Researcher: This site on a DUF7344 domain-containing protein from Halomicroarcula mixes charged helical surface with nonpolar side chains and a short strand. How does an antibody Fv cover the greasy parts while satisfying the polar ones?

Target: MAAQRSEPGPDELPERVVSDFLSADTCRVALSILDERGEPMVVEDLATAVVAARDDVAASDVTDGDRAAVCEELYDEHIPKLTATGVLSYDSMLGTVTLLRRGLVGRGRA

Starting VH and VL: VH: QVQLLQSGAELVRPGSSVKISCKASGYTFTDSWIHWVKQRPGQGLEWIGQIDPSTGKTHYNGNFRDKATLTADKSSSTAYMHLSSLTSEDSAVYFCARMNPNRPWLDYWGQGTLVTVSA VL: DIQMTQSPASLSVSVGETVTITCRASENVHMLLIWYQQKQGKSPQLLVYAAFILEDGVPSRFSGSGSGTQYSLKINSLQSEDFGSYYCQHLNFRRSTFGAGTKLEIK

This is the structural model for those sequences.
């Protein structure tokens, strides 16, 4: 029997939106890092942390090219939809993101 | 009340230039970006580009990179679009529209500015 | 750049009918998909954002749906004030593309 889904409440994110976020590795890892840090991050620093976590390397070993590619992915694909849904706030003057909605990603780091 | 008030209609000759203004009120000007959109008579909407007034940073549709220049004046809460080397293909209504990057959609639009390029 | 293919280009319908307009993106736009209504001689007005969320004041007969590359705007029980043009848009922090539009005309 398929589970019926009621309409989400005013402040709940629809399940399909959360699933879309978590299906992209960069987005999922970025949200996990922000949740762990608990503070605003410069997007470029977040990109470095994402590469480091995904490739299992020290942040100092992250190349400029890998950081730039993840930074571009964050700006083009992830940050706009995360701000649109109230998950992040973005400060364009400082170039920072702040997590507003915690707990979307499990705290496990496999 | 959020409002974007654009400058009036322009009738200009080919080869000239024009500068369209978009005065914002009812919100903190530097908290949102300004997008510009072209609509030729009887045609669809075409995105020109955007400017973040807080930093002056711009992004353009590649088709407009050599046509349009976007600027913003924080002290007057006014965004501008300069169109150069006008041809009849530039005859259109031009809109400005607001986008808060924390609500990334065009929620308020100016009334449009008609530019007519005529010999 | 992302291409937005909107269909149909025009549609002639009667009041009370149900209309569906579609928008296909050349790549996954991750529900960063917006719908606008434009009445003749007026500025566009926001209808739907994030693919399925209605802007305040938009009648519930409008609904948006879709994911990935395929999105739709549905108008149930069409009213006389719904005639005009409809545009989908994808935008992010660097780029934006509109669909070519759908002109909705009275039959």
């Amino acid at each position: 029997m398929a589970a019926q889904r009621s309409e989400p409440g005013p402040d709940e994110l629809p399940e399909r939106v959360v699933s879309d976020f978590l299906s992209a590795d960069t987005c999922r890892v970025a949200l996990s890092i922000l949740d762990e840090r608990g503070e605003p991050m410069v997007v470029e620093d977040l990109a470095t942390a994402v590469v480091a976590a995904r490739d299992d390397v020290a942040a100092s070993d992250v190349t400029d090219g890998d950081r730039a590619a993840v930074c571009e992915e964050l700006y083009d694909e992830h940050i706009p939809k995360l701000t649109a849904t109230g998950v992040l706030s973005y400060d364009s003057m400082l170039g920072t993101v702040t997590l507003l909605r915690r707990g979307l990603v499990g705290r496990g780091r496999a | 009340q959020v409002q974007l008030l654009q400058s009036g209609a322009e009738l200009v000759r080919p080869g000239s230039s024009v500068k369209i203004s978009c005065k914002a009120s009812g919100y903190t000007f530097t908290d949102s970006w300004i997008h510009w959109v072209k609509q030729r008579p009887g045609q669809g909407l075409e995105w020109i580009g955007q400017i973040d007034p807080s930093t002056g940073k711009t992004h353009y549709n590649g088709n407009f990179r050599d046509k349009a220049t976007l600027t913003a004046d924080k002290s007057s809460s006014t965004a501008y679009m300069h169109l150069s080397s006008l041809t009849s293909e530039d005859s259109a209504v031009y809109f400005c529209a607001r986008m808060n990057p924390n609500r990334p959609w065009l929620d308020y639009w100016g009334q449009g500015t008609l530019v007519t390029v005529s010999a | 750049d992302i291409q937005m293919t909107q269909s149909p280009a025009s549609l002639s319908v009667s009041v009370g009918e149900t209309v569906t307009i579609t928008c296909r993106a050349s790549e996954n736009v991750h529900m960063l998909l917006i719908w606008y209504q434009q009445k003749q001689g007026k500025s566009p007005q926001l209808l739907v954002y994030a693919a399925f969320i209605l802007e305040d004041g938009v009648p519930s007969r409008f609904s948006g749906s879709g994911s990935g590359t395929q999105y739709s705007l549905k108008i149930n029980s069409l009213q006389s004030e719904d005639f005009g043009s409809y545009y989908c848009q994808h935008l992010n922090f660097r780029r934006s593309t509109f669909g070519a539009g759908t002109k909705l005309e009275i039959k």

Modeller: The structures, and whether binding rises, falls or holds, are all computed rather than measured. Numbering is sequential along each chain, and residues without VH or VL are the target's.

Researcher: Take VH S54->G / VL M31->L / VL F93->L / VL R95->S. In that order, the old residues hydrogen-bond to S92, touch V17, nestle among Y75, I79, P80 and Y90, and make no lasting contact. Would binding strengthen?

Modeller: No, it is predicted to weaken greatly. Leucine keeps the neighbours of VL F93, but the S92 bond and V17 contact go, as does a backbone bond from VH P101 to T83. No single mutation can be blamed.

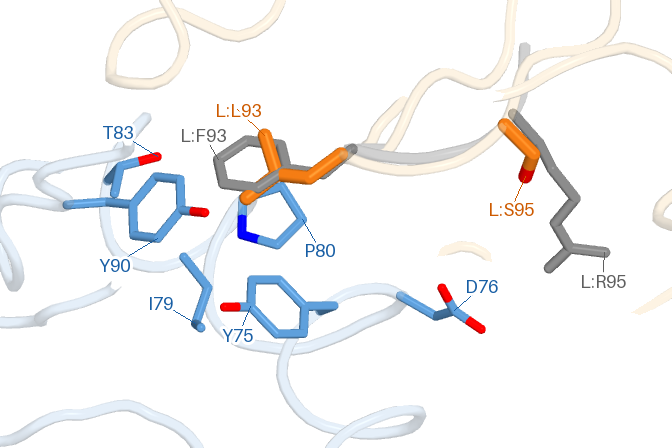
VL F93->L / VL R95->S near Y75, D76 and Y90, with old side chains gray, new ones orange and target residues blue. Throughout, dashed lines are the polar contacts of just the one model drawn; the text follows the consensus of the predictions, so the two can differ.

Researcher: VL H30, in CDR-L1, hydrogen-bonds to D20 and touches K81. Does VL H30->W outperform the running best?

Modeller: No, they perform alike in prediction. Tryptophan rests against both residues, perhaps making up in surface for the lost bond.

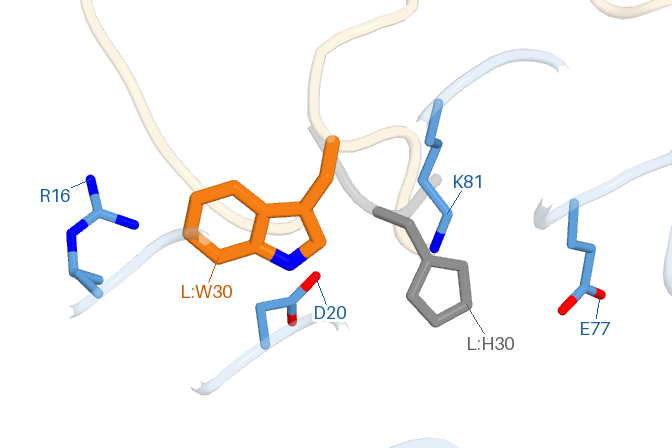
VL H30->W near D20 and K81.

Researcher: Predict the consequence of VH S54->P / VH N102->D / VL F93->Y / VL R94->N. These positions supply the S92 bond, a bond to the Y90 backbone, the packing around I79 and a salt bridge with D76.

Modeller: Probably much weaker engagement. No reliable pose emerges, so the individual effects are unknown.

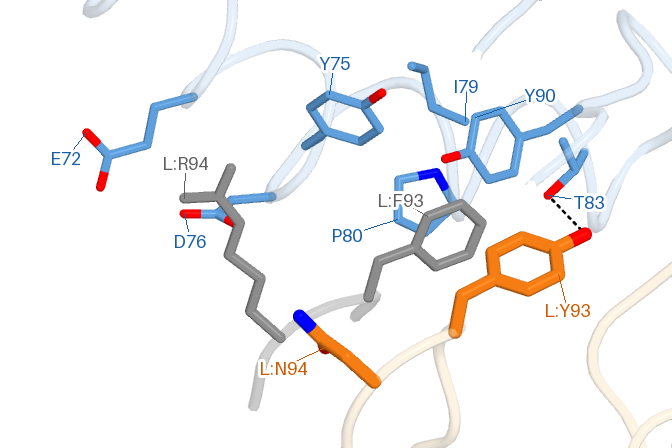
VL F93->Y / VL R94->N near Y75, D76 and Y90.

Researcher: Any benefit from VL F93->L alone, where CDR-L3 meets Y75, I79, P80 and Y90?

Modeller: None, it's a predicted liability. Leucine touches the same residues, and VL H30 gains a bond to E77. The larger, flat ring presumably fills this hydrophobic patch better.

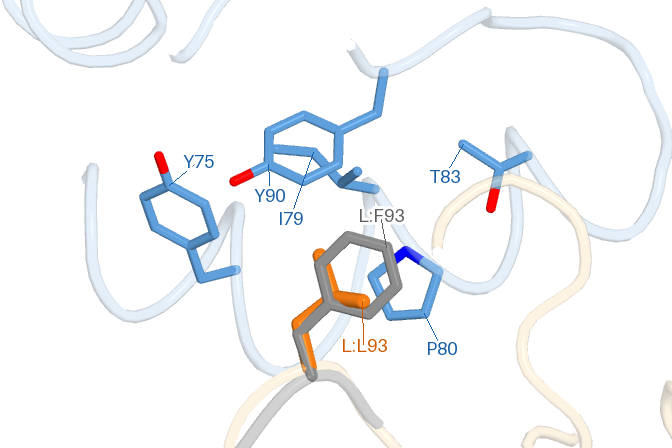
VL F93->L among Y75, I79, P80 and Y90.

Researcher: VH N102, in CDR-H3, hydrogen-bonds to the Y90 backbone. Would VH N102->A strengthen binding?

Modeller: No, predicted binding falls sharply, and the pose becomes uncertain. Alanine's methyl cannot hydrogen-bond, which suggests the amide anchors the loop to the strand.

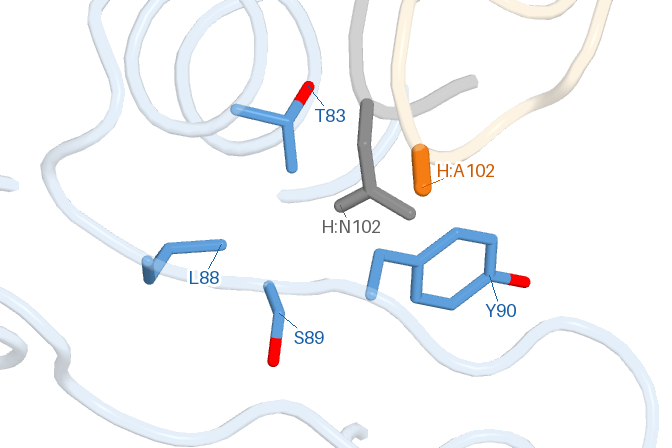
VH N102->A near S89 and Y90.

Researcher: Does VH W33->V / VL H30->R / VL M31->W / VL R94->Y outperform the running best? The originals contact S92, D20 and K81, V17, and D76, respectively.

Modeller: No, it is predicted to underperform badly. Losing the D76 salt bridge may contribute, but there is no dependable pose to show it.

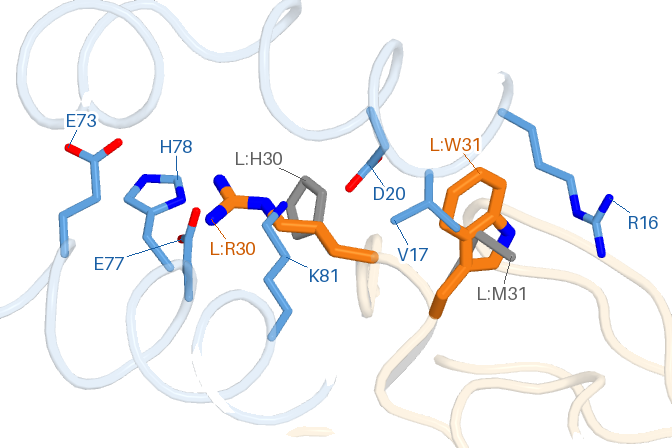
VL H30->R / VL M31->W, overlaid on the earlier pose near V17, D20 and K81.

Researcher: VL F52, in CDR-L2, lies against P14, R16 and V17. What follows from VL F52->Y?

Modeller: Probably no change in engagement. Tyrosine keeps P14 and V17, and losing R16 apparently costs little.

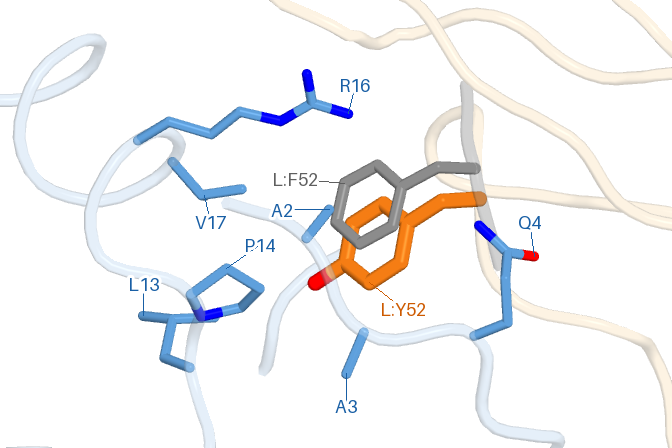
VL F52->Y near P14, R16 and V17.

Researcher: Any benefit from VH W33->Y / VH S54->G / VL E55->A / VL F93->L? Both VH residues contact S92, VL E55 has no stable partner, and VL F93 occupies the hydrophobic patch.

Modeller: None, it's a large predicted liability, with no trustworthy pose. VL F93->L hurts alone, but the others may add to the damage.

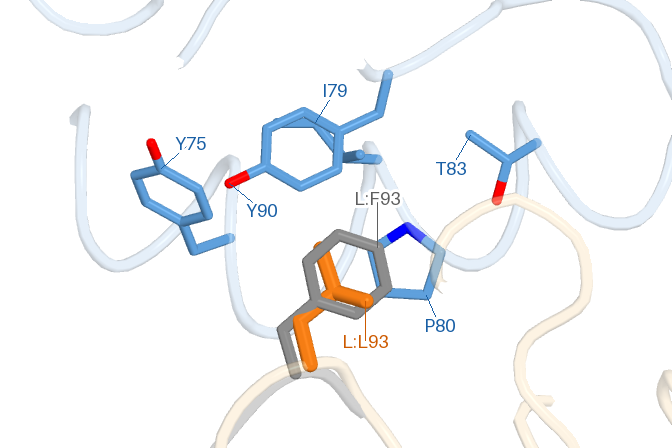
VL F93->L near Y75, I79 and Y90.

Researcher: Would VL F52->L, replacing the ring against P14, R16 and V17, strengthen binding?

Modeller: No, predicted binding stays about the same. The pose shifts and leucine only grazes R16, so the ring seems dispensable.

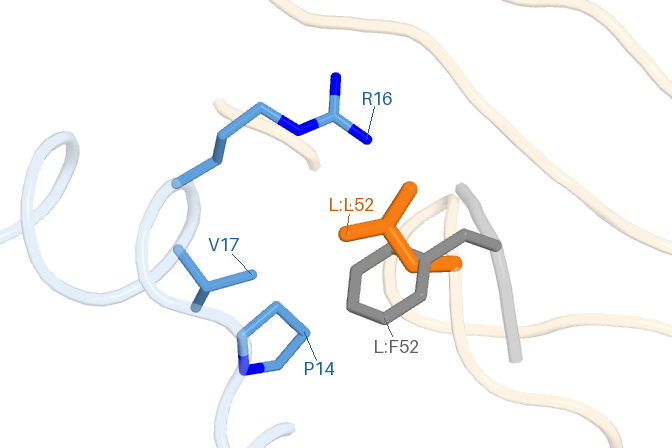
VL F52->L near P14, R16 and V17.

Researcher: Does VL F52->N, putting an amide at that same spot, outperform the running best?

Modeller: No, they are expected to perform alike. Asparagine holds no lasting contact, implying that this packing contributes little.

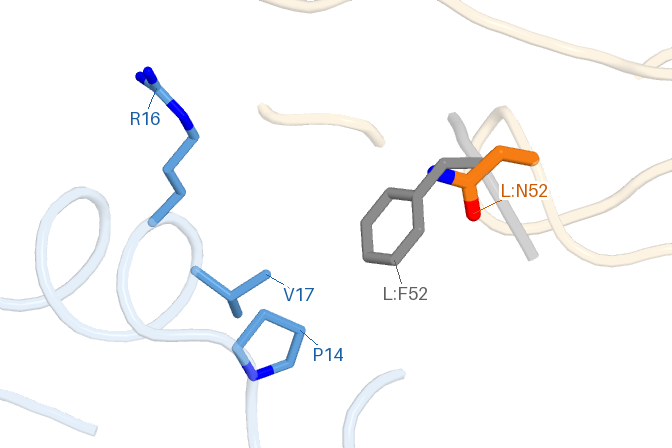
VL F52->N near P14, R16 and V17.

Researcher: And what does the branched VL F52->I do there?

Modeller: Engagement probably stays level. Isoleucine touches P14 and V17, again suggesting a tolerant position.

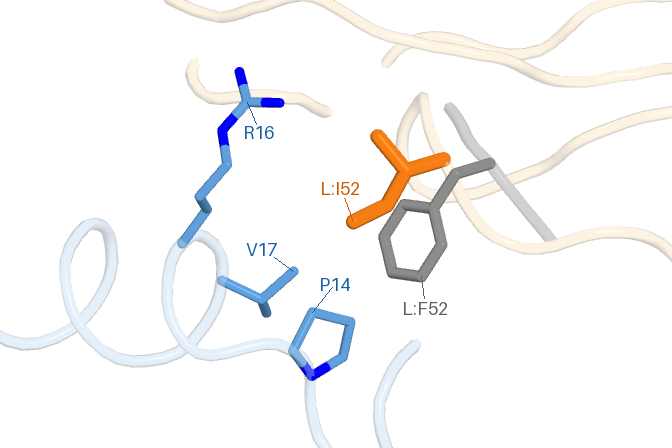
VL F52->I near P14, R16 and V17.

Researcher: VL L32 rests on P80 and K81. Any benefit from VL L32->N?

Modeller: Yes, a predicted benefit, making this the running best. Asparagine hydrogen-bonds to the backbone of E77 and K81, which leucine's side chain cannot do. VL H30 also bonds to E77 and, through its backbone, to K81. This stretch of helix seems to reward polar partners.

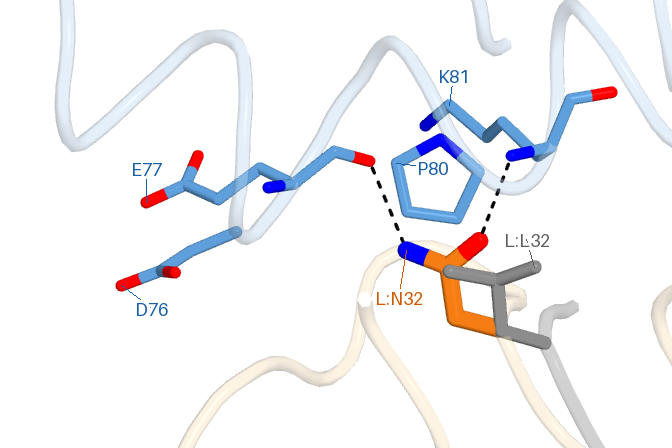
VL L32->N near E77, P80 and K81.

Researcher: With VL N32 in place, VL F52 touches R16 and V17. Would VL F52->V strengthen binding?

Modeller: Yes, it is predicted to, and valine carries forward. It touches only R16, so the contacts don't explain the gain. The earlier replacements were made without VL N32, which limits comparison.

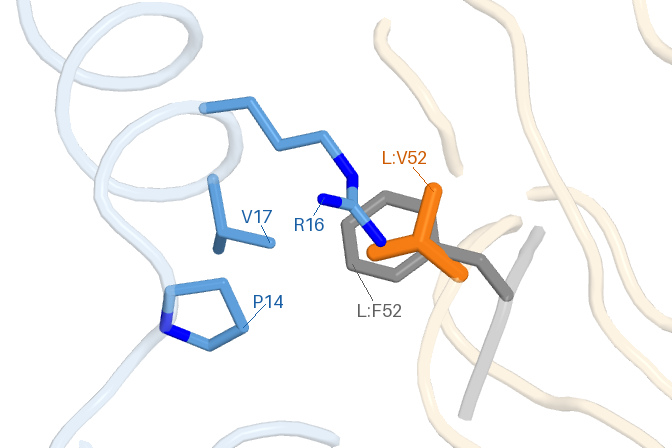
VL F52->V near R16 and V17.

Researcher: Does VL H30->W / VL M31->L / VL E55->A / VL N92->G outperform the running best? Histidine now bonds to E77 and K81, methionine touches V17 and D20, glutamate has no steady partner, and asparagine bonds to the D76 backbone.

Modeller: Yes, it outperforms in prediction, and all four mutations stay. Tryptophan spreads over A24, E77 and H78, keeping the backbone bond to K81. Leucine retains methionine's contacts, alanine stays clear, and glycine brushes Y75, D76 and P80. VH W33 takes over from VH D52 in bonding to S92, while VL E27 comes near the like-charged E77. Broader packing may help, but VL H30->W alone was neutral earlier, so the credit stays with the set.

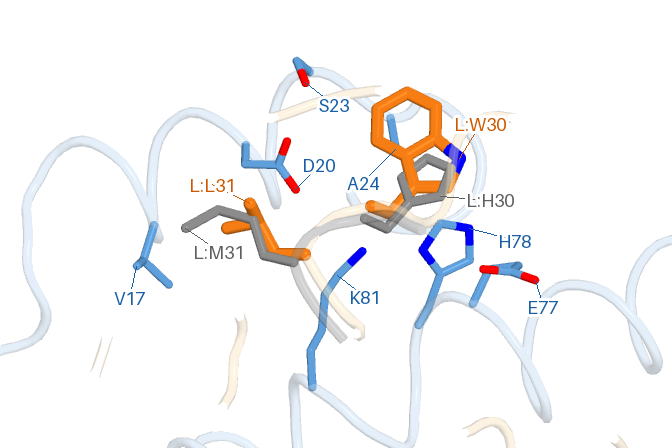
VL H30->W / VL M31->L near V17, D20, A24, E77 and H78.

Researcher: VL N28 only skims E77. Predict the consequence of VL N28->Q.

Modeller: Probably no change, so asparagine stays. Glutamine is just as peripheral, and VL E27 parting from E77 brings no evident gain.

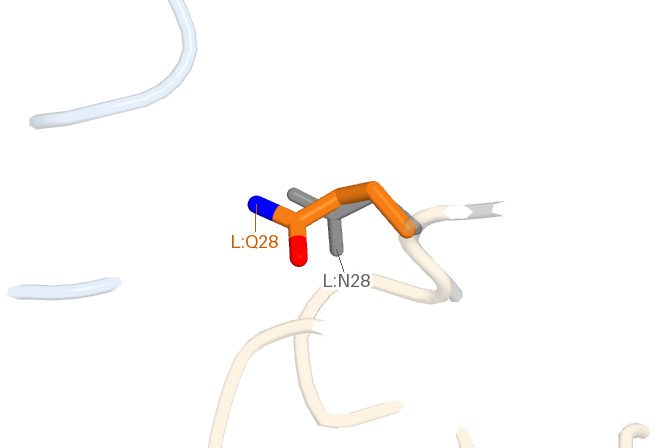
VL N28->Q, with no target residue close enough to draw.

Researcher: VH P101 touches Y90 and bonds through its backbone to T83. Any benefit from VH P101->R?

Modeller: None, it's a predicted liability. Arginine keeps both contacts and bonds to S92, as VH D52 does again. However, VH W33 loses its S92 bond and VH N102 its packing on Y90. Proline's rigid, compact ring may position the neighbours better.

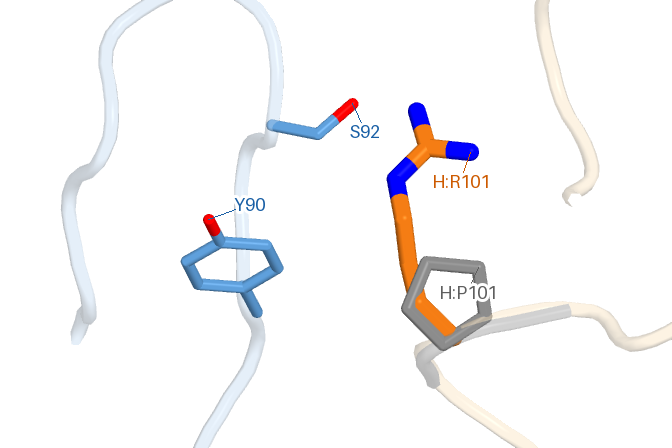
VH P101->R near Y90 and S92.

Researcher: Would VL L31->H / VL N32->D / VL V52->T / VL F93->Y strengthen binding? Those positions cover V17 and D20, the E77 and K81 backbone, R16, and the hydrophobic patch.

Modeller: No, it is expected to weaken greatly, with no credible pose. Aspartate lacks asparagine's hydrogen-bond donor and puts negative charge near E77, a plausible cause that this mutant cannot isolate.

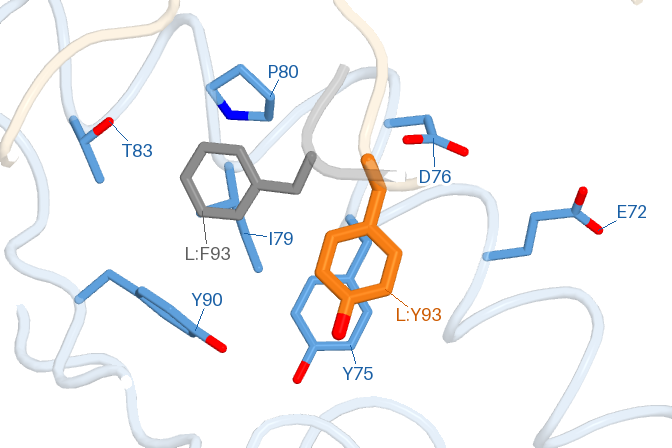
VL F93->Y, overlaid on the earlier pose near Y75, I79 and Y90.

Researcher: Does VL V52->Y / VL H90->Y / VL F93->I / VL R95->Y outperform the running best? Valine touches R16, histidine bonds to E77 and the D76 backbone, phenylalanine fills the patch, and arginine now forms salt bridges with D76 and E77.

Modeller: No, it is predicted to fall far short. VL Y52 adds V17 and VL I93 stays in the patch, but VL Y90 drops the E77 bond and VL Y95 loses steady contact. VL R94 bridges to D76, yet the acidic pair is probably less well satisfied.

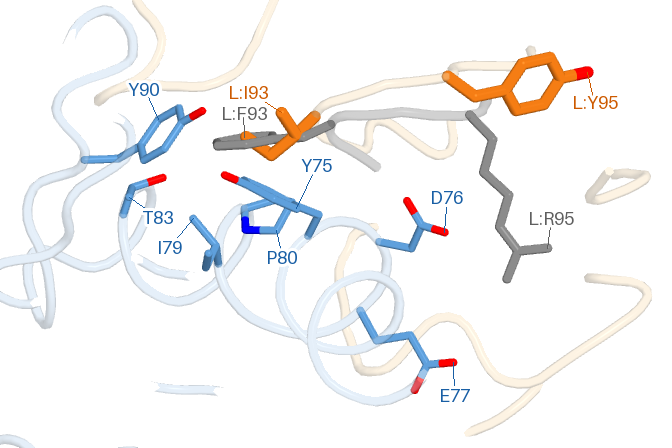
VL F93->I / VL R95->Y near Y75, D76, E77 and Y90.

Researcher: Which design is best overall?

Modeller: The one with VL H30->W / VL M31->L / VL L32->N / VL F52->V / VL E55->A / VL N92->G. Its predicted binding is far better than the start's, and its modelled interface is confident.

Final VH and VL: VH: QVQLLQSGAELVRPGSSVKISCKASGYTFTDSWIHWVKQRPGQGLEWIGQIDPSTGKTHYNGNFRDKATLTADKSSSTAYMHLSSLTSEDSAVYFCARMNPNRPWLDYWGQGTLVTVSA VL: DIQMTQSPASLSVSVGETVTITCRASENVWLNLIWYQQKQGKSPQLLVYAAVILADGVPSRFSGSGSGTQYSLKINSLQSEDFGSYYCQHLGFRRSTFGAGTKLEIK

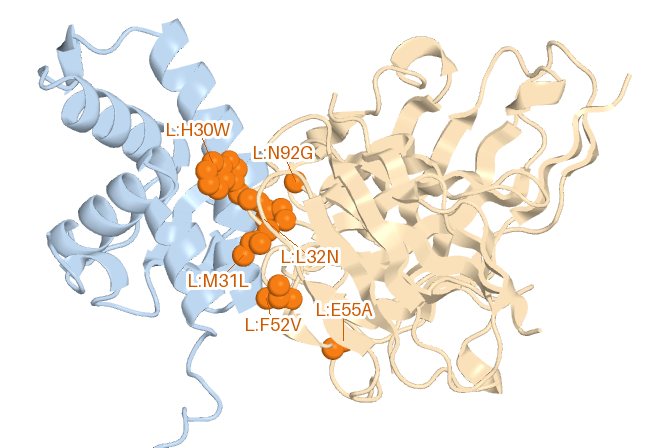
The final complex, with the target pale blue, the binder pale orange and changed side chains as orange spheres.

Researcher: So what does this target want?

Modeller: The predictions favor amides that reach its backbone: VH N102 at Y90, and VL N32 at E77 and K81. They favor phenylalanine at VL 93 against Y75, I79, P80 and Y90, and proline at VH 101. VL H90 and VL R95 suit the acidic D76 and E77, and VL W30 and VH W33 offer broad rings, though none is shown to be essential alone. VL 52 is tolerant, with valine preferred in the improved design. Avoid removing the VH 102 amide, shrinking VL F93 or putting arginine at VH 101, and be wary of stripping the acidic pair of its partners.